A helical minibinder against a Magnetospirillum integrase DNA-binding domain-containing protein

The starting design is a 65-residue minibinder that lays its first and third helices against an integrase DNA-binding domain-containing protein from an unclassified Magnetospirillum. Every structure here is a prediction, and every statement about binding is inferred from those predictions, with nothing measured.

Target sequence: MAKKSAHGEAFLTYFHAKRGVLMSCHEDGVTLYRTPFSNGWKLFARKKADWTIEDWKAAKRRSAEQQPWWAREIRTLPSRATLQRWLEDSMCEATCGADVEHDGYGPGGSPSWLLALHLI

Starting binder sequence: SEAEAAAKMMYRYLKGNAGLDGDGKRELLESYEETLRKIKAAKTDEERERIINAFEERFEKRLAQ

Backbone model:
């Protein structure tokens, strides 16, 4: 997790299922994102000036709550190298960590990482 | 090759996640095909890695839109 950014500690981290990215929301009104291919966190958006920080934080928490339940538990992404290995193998991990087939689901219904990242 | 496989994986990821319209998807495909040509012509792994990173960076901002 990115805890040492110019924007301080995150108050919220979640996986945005539609976009396939990990989001990090910070106390200074900045949202960062990360992909399996990035070397760090990149700027996604800044709080608009006419929002209070408290209303903005509440809106970010609602955005996280709107994600599929399995996406809320995600705090890290598999590396590029891990994803390449999984694509060559018959098995991979689901987002919960269970070993699954490429288009499979873990015991609790979490999708494979390949499904979650839209690689298949 | 390993570099070509990495480029293909990035292409699939960007195509699936960057919210591209038809023009954007065409641009992505053209850039991917150019990336593959550059990888095949490259003489070092370091050069191939630079080529792959440039491809990703070109479309990275589309993930934020």

On the binder's helix 1, M9 nestles among the target's F37, R80, L83, Q84, L87 and L119, and M10 also leans on F37. The binder's Y13 lies along the target's T35–F37 loop and hydrogen-bonds to the backbone of G20, while N17 hydrogen-bonds to the target's H118 and the L117 backbone.

On helix 3, E49 and E60 form salt bridges with the target's R80 and K42, and E56 rests against its F37. The binder's L63 and A64 meet the target's Y33 and F44, respectively. Each mutation below is made in the binder, on the running best.

1. E2S+M9L ranks higher than the start and becomes the running best. Position 2 only grazes the target's Q84, before and after. L9 keeps methionine's contacts with the target's F37, R80, L83, L87 and L119, giving up Q84, and the binder's Y13 now reaches L119. A less flexible leucine may suit this largely hydrophobic pocket, but the credit cannot be divided between the two mutations.

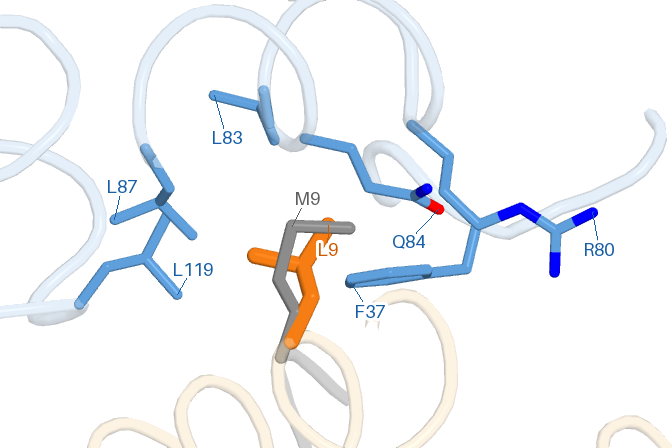
M9L among the target's F37, L83, L87 and L119, with the old side chain gray, the new one orange and target residues blue. Only one of the repeated predictions is pictured each time, with dashes for its possible hydrogen bonds; the description keeps to bonds found in a majority of the models.

2. A6T ranks level with the running best and is not kept. Alanine only brushes the target's R80 and Q84, whereas threonine settles against R80. A little extra contact with a flexible, charged side chain apparently counts for little.

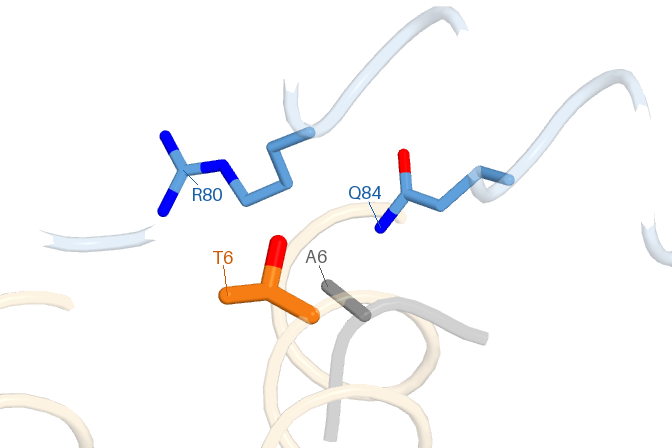
A6T beside the target's R80 and Q84.

3. With A5M, predicted binding is essentially unchanged, and alanine stays. The longer side chain turns a glancing approach to the target's Q84 and E88 into contact with Q84 and L87. Position 5 probably lies at the rim, where added hydrophobic surface is only partly buried.

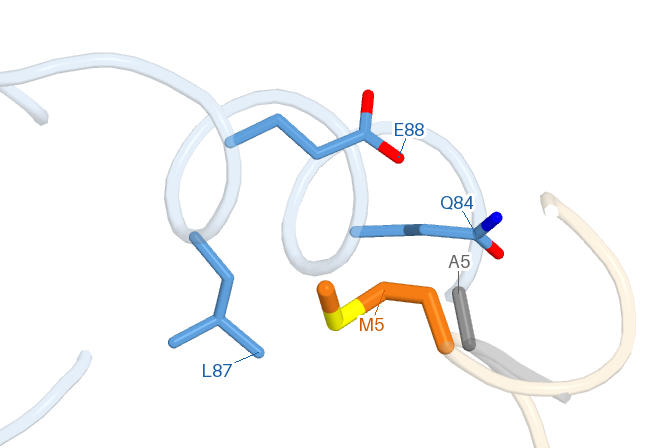
A5M near the target's Q84, L87 and E88.

4. E49D+L63M is expected to be a weaker binder and is dropped. Aspartate, a methylene shorter than glutamate, loses the salt bridge to the target's R80. M63 lies against the target's Y33 but lacks the hydrogen bond that the L63 backbone makes to R19. Either loss could matter, and this mutant does not separate them.

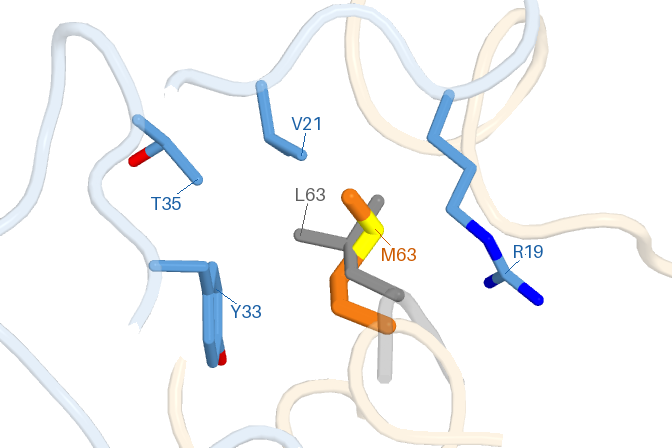
L63M with the target's R19, V21, Y33 and T35.

5. G16Y is inferior by the score, so glycine stays. The ring finds no more than the faint contact glycine has with the target's H118. Elsewhere some contacts form, while the binder's L9 loses the target's R80 and A64 loses Y33. The bulk may nudge the binder's seating, though the contacts give no clear explanation.

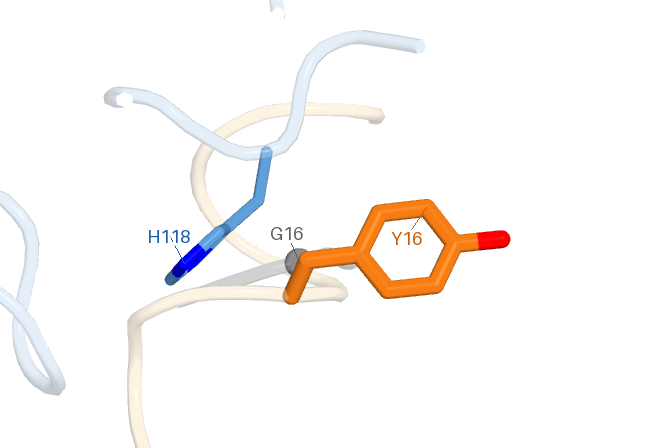
G16Y next to the target's H118.

6. E49L makes no appreciable difference to the ranking and is not adopted. Leucine gives up the salt bridge to the target's R80 and finds no lasting partner in its place. That ion pair therefore seems dispensable, as solvent-exposed ones often are. Suspicion in mutant 4 shifts toward L63M, although aspartate at 49 could carry a cost of its own.

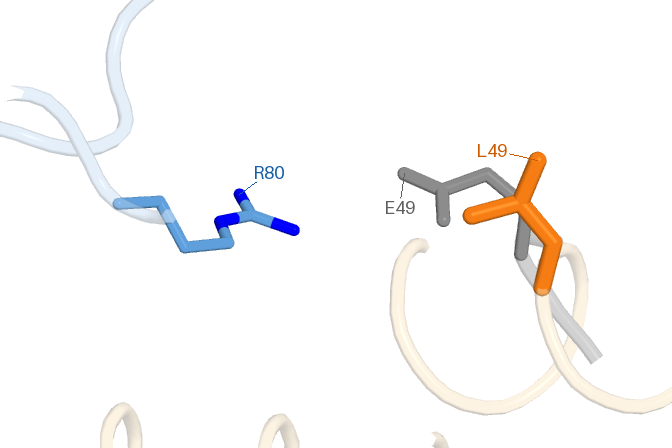
E49L and the target's R80.

7. A5Y+E60F is predicted to diminish binding sharply and is discarded. Y5 rests on the target's Q84. F60 abandons glutamate's salt bridge and contact with the target's K42 and lies against T35 and F37 instead, while the binder's L9 and A64 lose R80 and Y33. One or both rings may be too bulky for this pose. Since position 5 tolerates methionine, F60 is the likelier cause, but it is not tested alone.

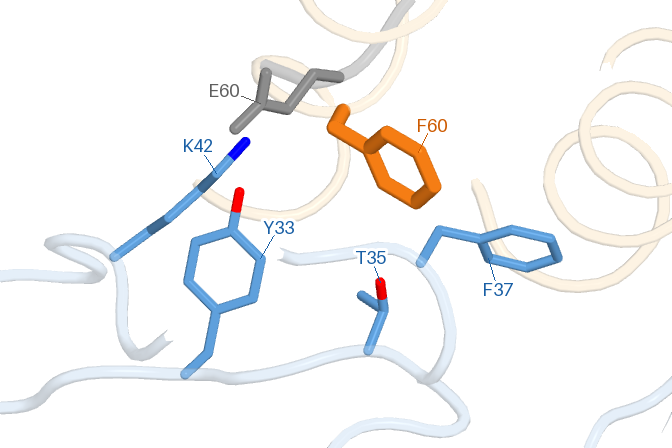
E60F among the target's Y33, T35, F37 and K42.

8. L9F+M10A ranks lower, and neither mutation is kept. F9 gains the target's P36 and Q84 but loses F37 and L87, and A10 hardly reaches the F37 ring that methionine covers. Other binder residues partly fill in, with L14 and E56 meeting F37. Helix 1 probably fits this ring less well, whether from the larger residue at 9, the smaller one at 10, or both.

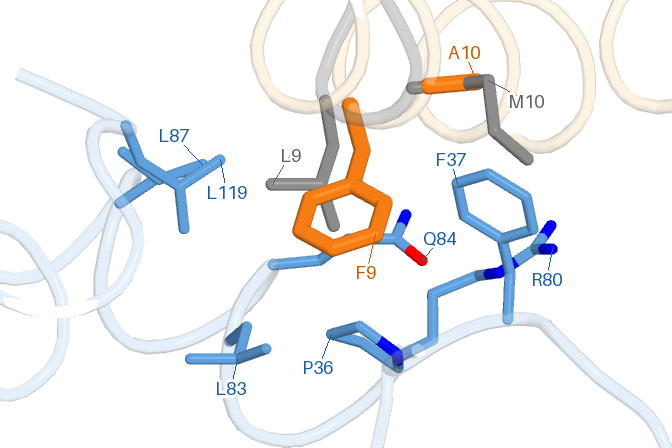
L9F+M10A with the target's P36, F37, L83, L87 and L119.

9. E56F ranks far higher and becomes the running best. The glutamate has no persistent target contact in the preceding design, whereas phenylalanine lies against the target's T35 and F37. With the binder's L9, M10 and Y13 already around F37, helix 3 now helps enclose it. Replacing a carboxylate beside an aromatic ring with a second ring plausibly buries more hydrophobic surface at a lower cost in desolvation. The gain comes even though the binder's E60 loses its salt bridge to the target's K42.

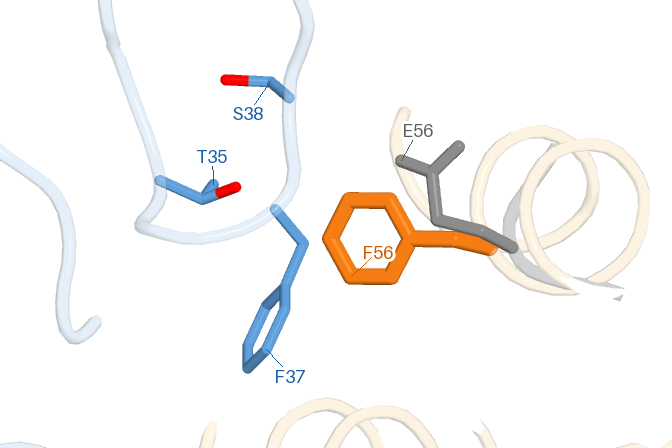
E56F against the target's T35, F37 and S38.

10. S2E+L14Y is expected to bind more weakly and is set aside. Position 2 still only skims the target's Q84, and neither leucine nor tyrosine at 14 holds a target contact, so the interface does not explain the drop. Tyrosine might disturb the binder's own packing, or serine might suit the start of the helix better.

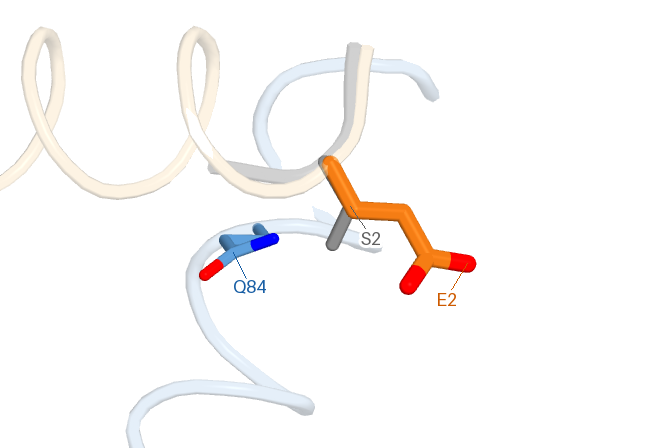
S2E near the target's Q84.

11. S2L+A5S comes out about even with the running best, which stands. Both positions go from scarcely touching the target's Q84 to hydrogen-bonding with it, L2 through its backbone and S5 through its hydroxyl. Such bonds at an exposed edge probably just replace bonds to water.

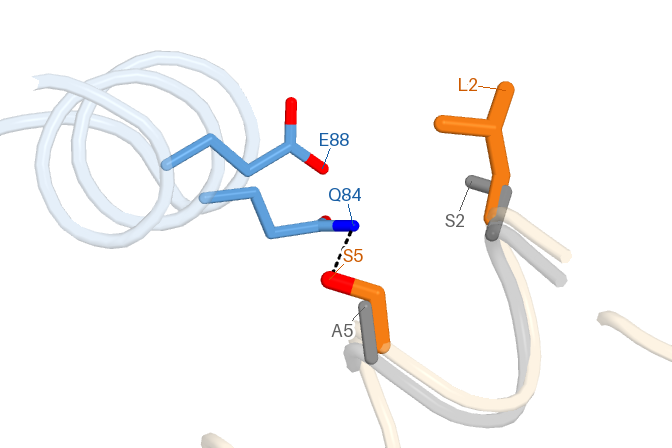
S2L+A5S beside the target's Q84 and E88.

12. A6E+L63I is inferior by the score and is not carried forward. E6 keeps alanine's contact with the target's R80 and adds a salt bridge. I63 retains the backbone hydrogen bond to the target's R19 but loses Y33, and the binder's L9 slips off L87. The new ion pair, and a restored one between the binder's E60 and the target's K42, apparently do not make up for the poorer packing.

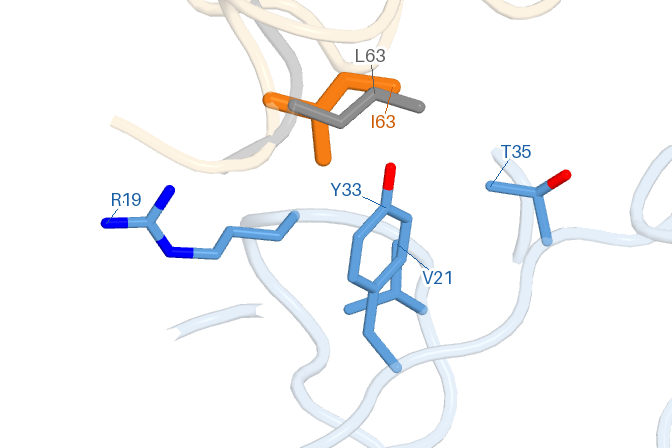
L63I with the target's R19, V21, Y33 and T35.

13. L9R ranks far lower and is rejected. Leucine sits among the target's F37, L83, Q84, L87 and L119, but with arginine the binder has no reliably predicted placement, so no new contacts can be read. The likely trouble is a positive charge forced into a hydrophobic pocket, close to the target's own R80.

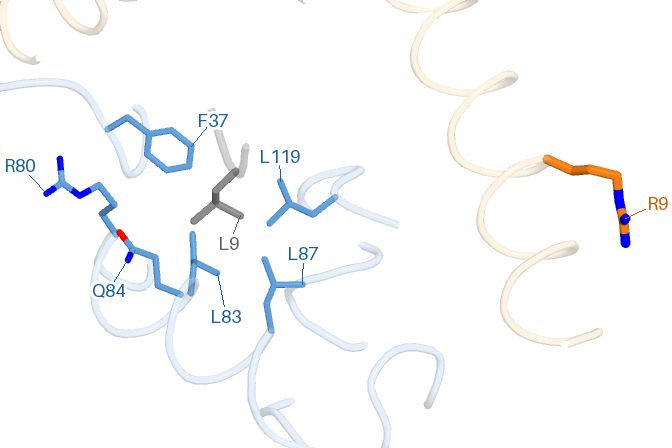
L9R laid onto the earlier design's pose, with the target's F37, R80, L83, L87 and L119.

14. L9M+F56A is predicted to diminish binding greatly, and the running best holds. M9 keeps all of leucine's partners and adds the target's R80. A56, however, reaches neither T35 nor F37 on the target, and the binder's Y13 and E60 lose L119 and K42. With the pocket at 9 still filled, the missing ring is the natural suspect.

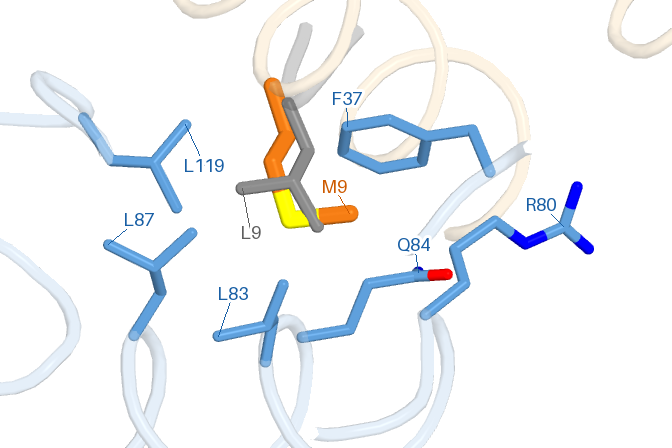
L9M among the target's F37, R80, L83, Q84, L87 and L119.

15. L9M alone leaves the ranking about where it is, and leucine is retained. Methionine contacts the target's F37, L83, Q84 and L87, although both it and the binder's Y13 lose L119. Either aliphatic side chain evidently serves here, which assigns the large drop in mutant 14 to F56A. It also cautions against crediting M9L alone for the gain in mutant 1.

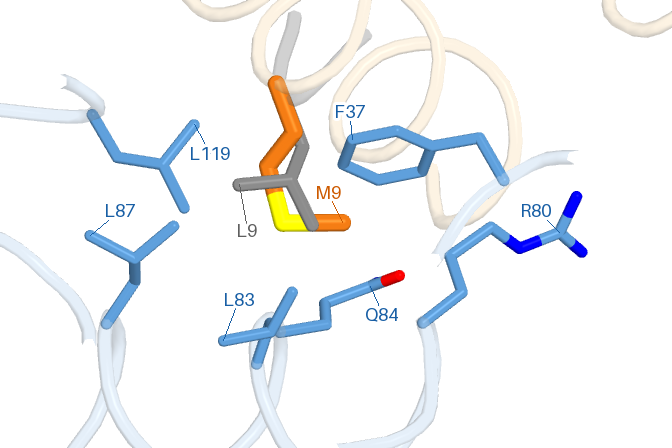
L9M with the target's F37, L83, Q84, L87 and L119.

16. E60V+L63I is neither superior nor inferior by the score, and is not taken up. V60 keeps the backbone hydrogen bond to the target's Y33 and the contact with K42, while the binder's E57 forms a salt bridge to that lysine. I63 keeps its backbone bond to the target's R19 and exchanges Y33 for side-chain contact with R19 and V21. Isoleucine is thus tolerated in this pairing, which hints that A6E is the liability in mutant 12.

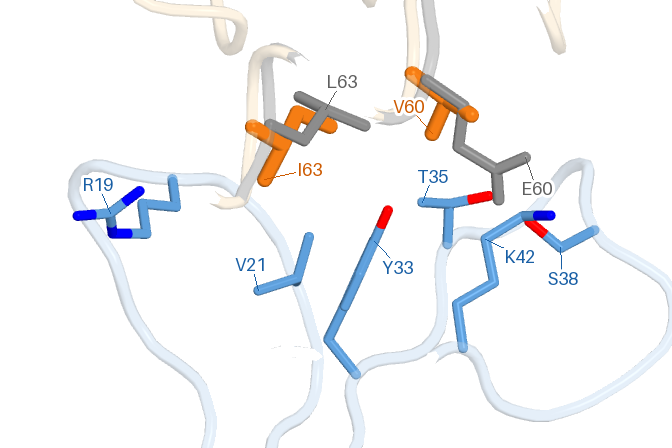
E60V+L63I with the target's R19, V21, Y33, S38 and K42.

17. N17V+A64E ranks lower and is dropped. Valine still touches the target's R19 and H118 but cannot make asparagine's hydrogen bonds to H118 and the L117 backbone. E64 keeps the target's Y33 and loses F44, which the binder's Q65 picks up, and L63 loses its backbone bond to R19. Both the missing hydrogen bonds and a charge beside the aromatic pair are plausible costs, and neither is isolated.

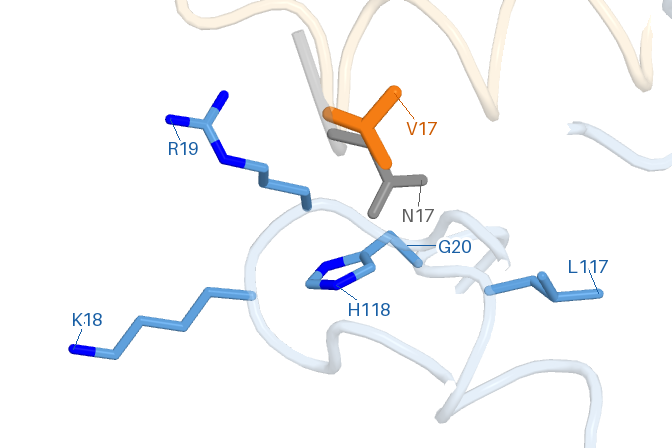
N17V beside the target's R19, L117 and H118.

18. Y13E+E60R is expected to be a far weaker binder and is discarded. The mutant has no dependable docked position. It removes a tyrosine that spans the target's T35, P36, F37 and L119 and hydrogen-bonds to the G20 backbone, and it puts arginine where glutamate lies against the target's Y33 and K42. Losing so central a ring could suffice, but repulsion from K42 may contribute.

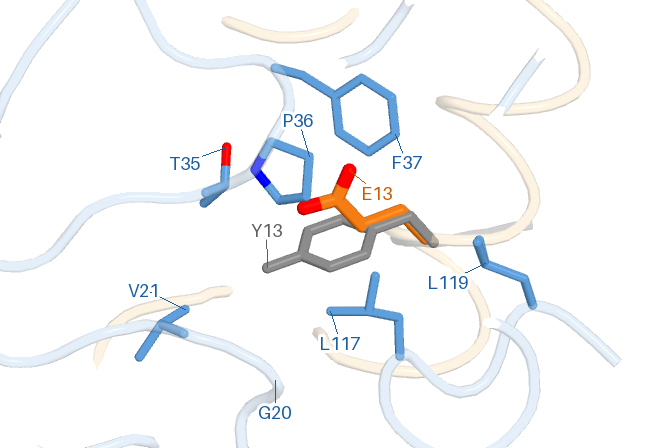
Y13E laid onto the earlier design's pose, with the target's G20, T35, P36, F37 and L119.

19. E60I has no clear effect on predicted binding, so glutamate remains. Isoleucine preserves the backbone hydrogen bond to the target's Y33 and the contacts with Y33 and K42, and the binder's E57 again pairs with the lysine. Position 60 seems to need no charge of its own, perhaps because a neighbour can supply one.

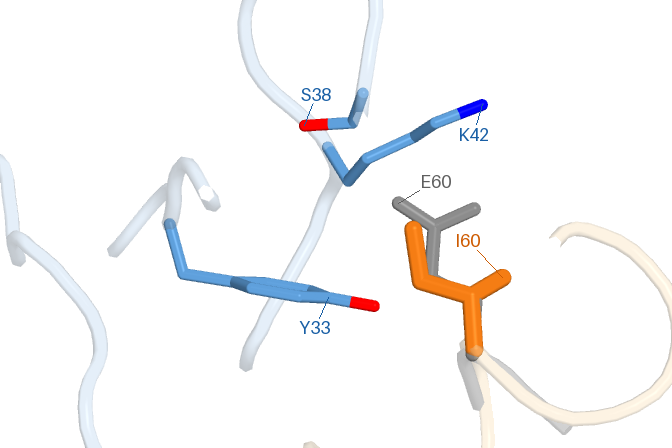
E60I with the target's Y33, S38 and K42.

The best design overall is mutant 9, which carries E2S+M9L+E56F. It ranks far higher than the start, and its interface is predicted with confidence.

Final binder sequence: SSAEAAAKLMYRYLKGNAGLDGDGKRELLESYEETLRKIKAAKTDEERERIINAFFERFEKRLAQ

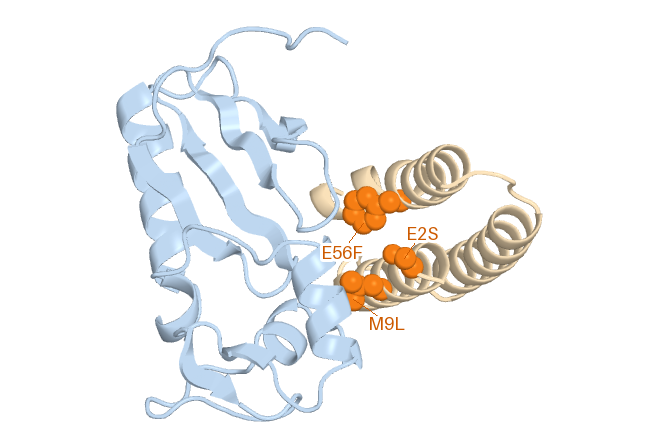
The final complex, with the target pale blue, the binder pale orange and the side chains that differ from the start as orange spheres.

The predictions favor a binder that surrounds the target's F37 with hydrophobic side chains from both helices. The clearest preferences are phenylalanine at binder position 56, against the target's T35 and F37, and leucine or methionine at 9, in the pocket formed by F37, L83, L87 and L119. They also favor keeping the binder's M10 on F37, Y13 for its ring and its bond to the target's G20, and N17 for its bonds to L117 and H118, though these three are changed only alongside other mutations.

Toward the binder's C terminus, the favored pattern is glutamate, valine or isoleucine at 60, with leucine at 63 and alanine at 64 against the target's Y33 and F44. Extra contacts from binder positions 2, 5 and 6 bring no predicted benefit, and the salt bridge from 49 can be spared. The changes to avoid are arginine at 9, tyrosine at 16 and loss of the ring at 56. On the less certain evidence of paired mutations, the predictions also disfavor an aromatic residue at 9, phenylalanine or arginine at 60, and glutamate at 6, 13 or 64.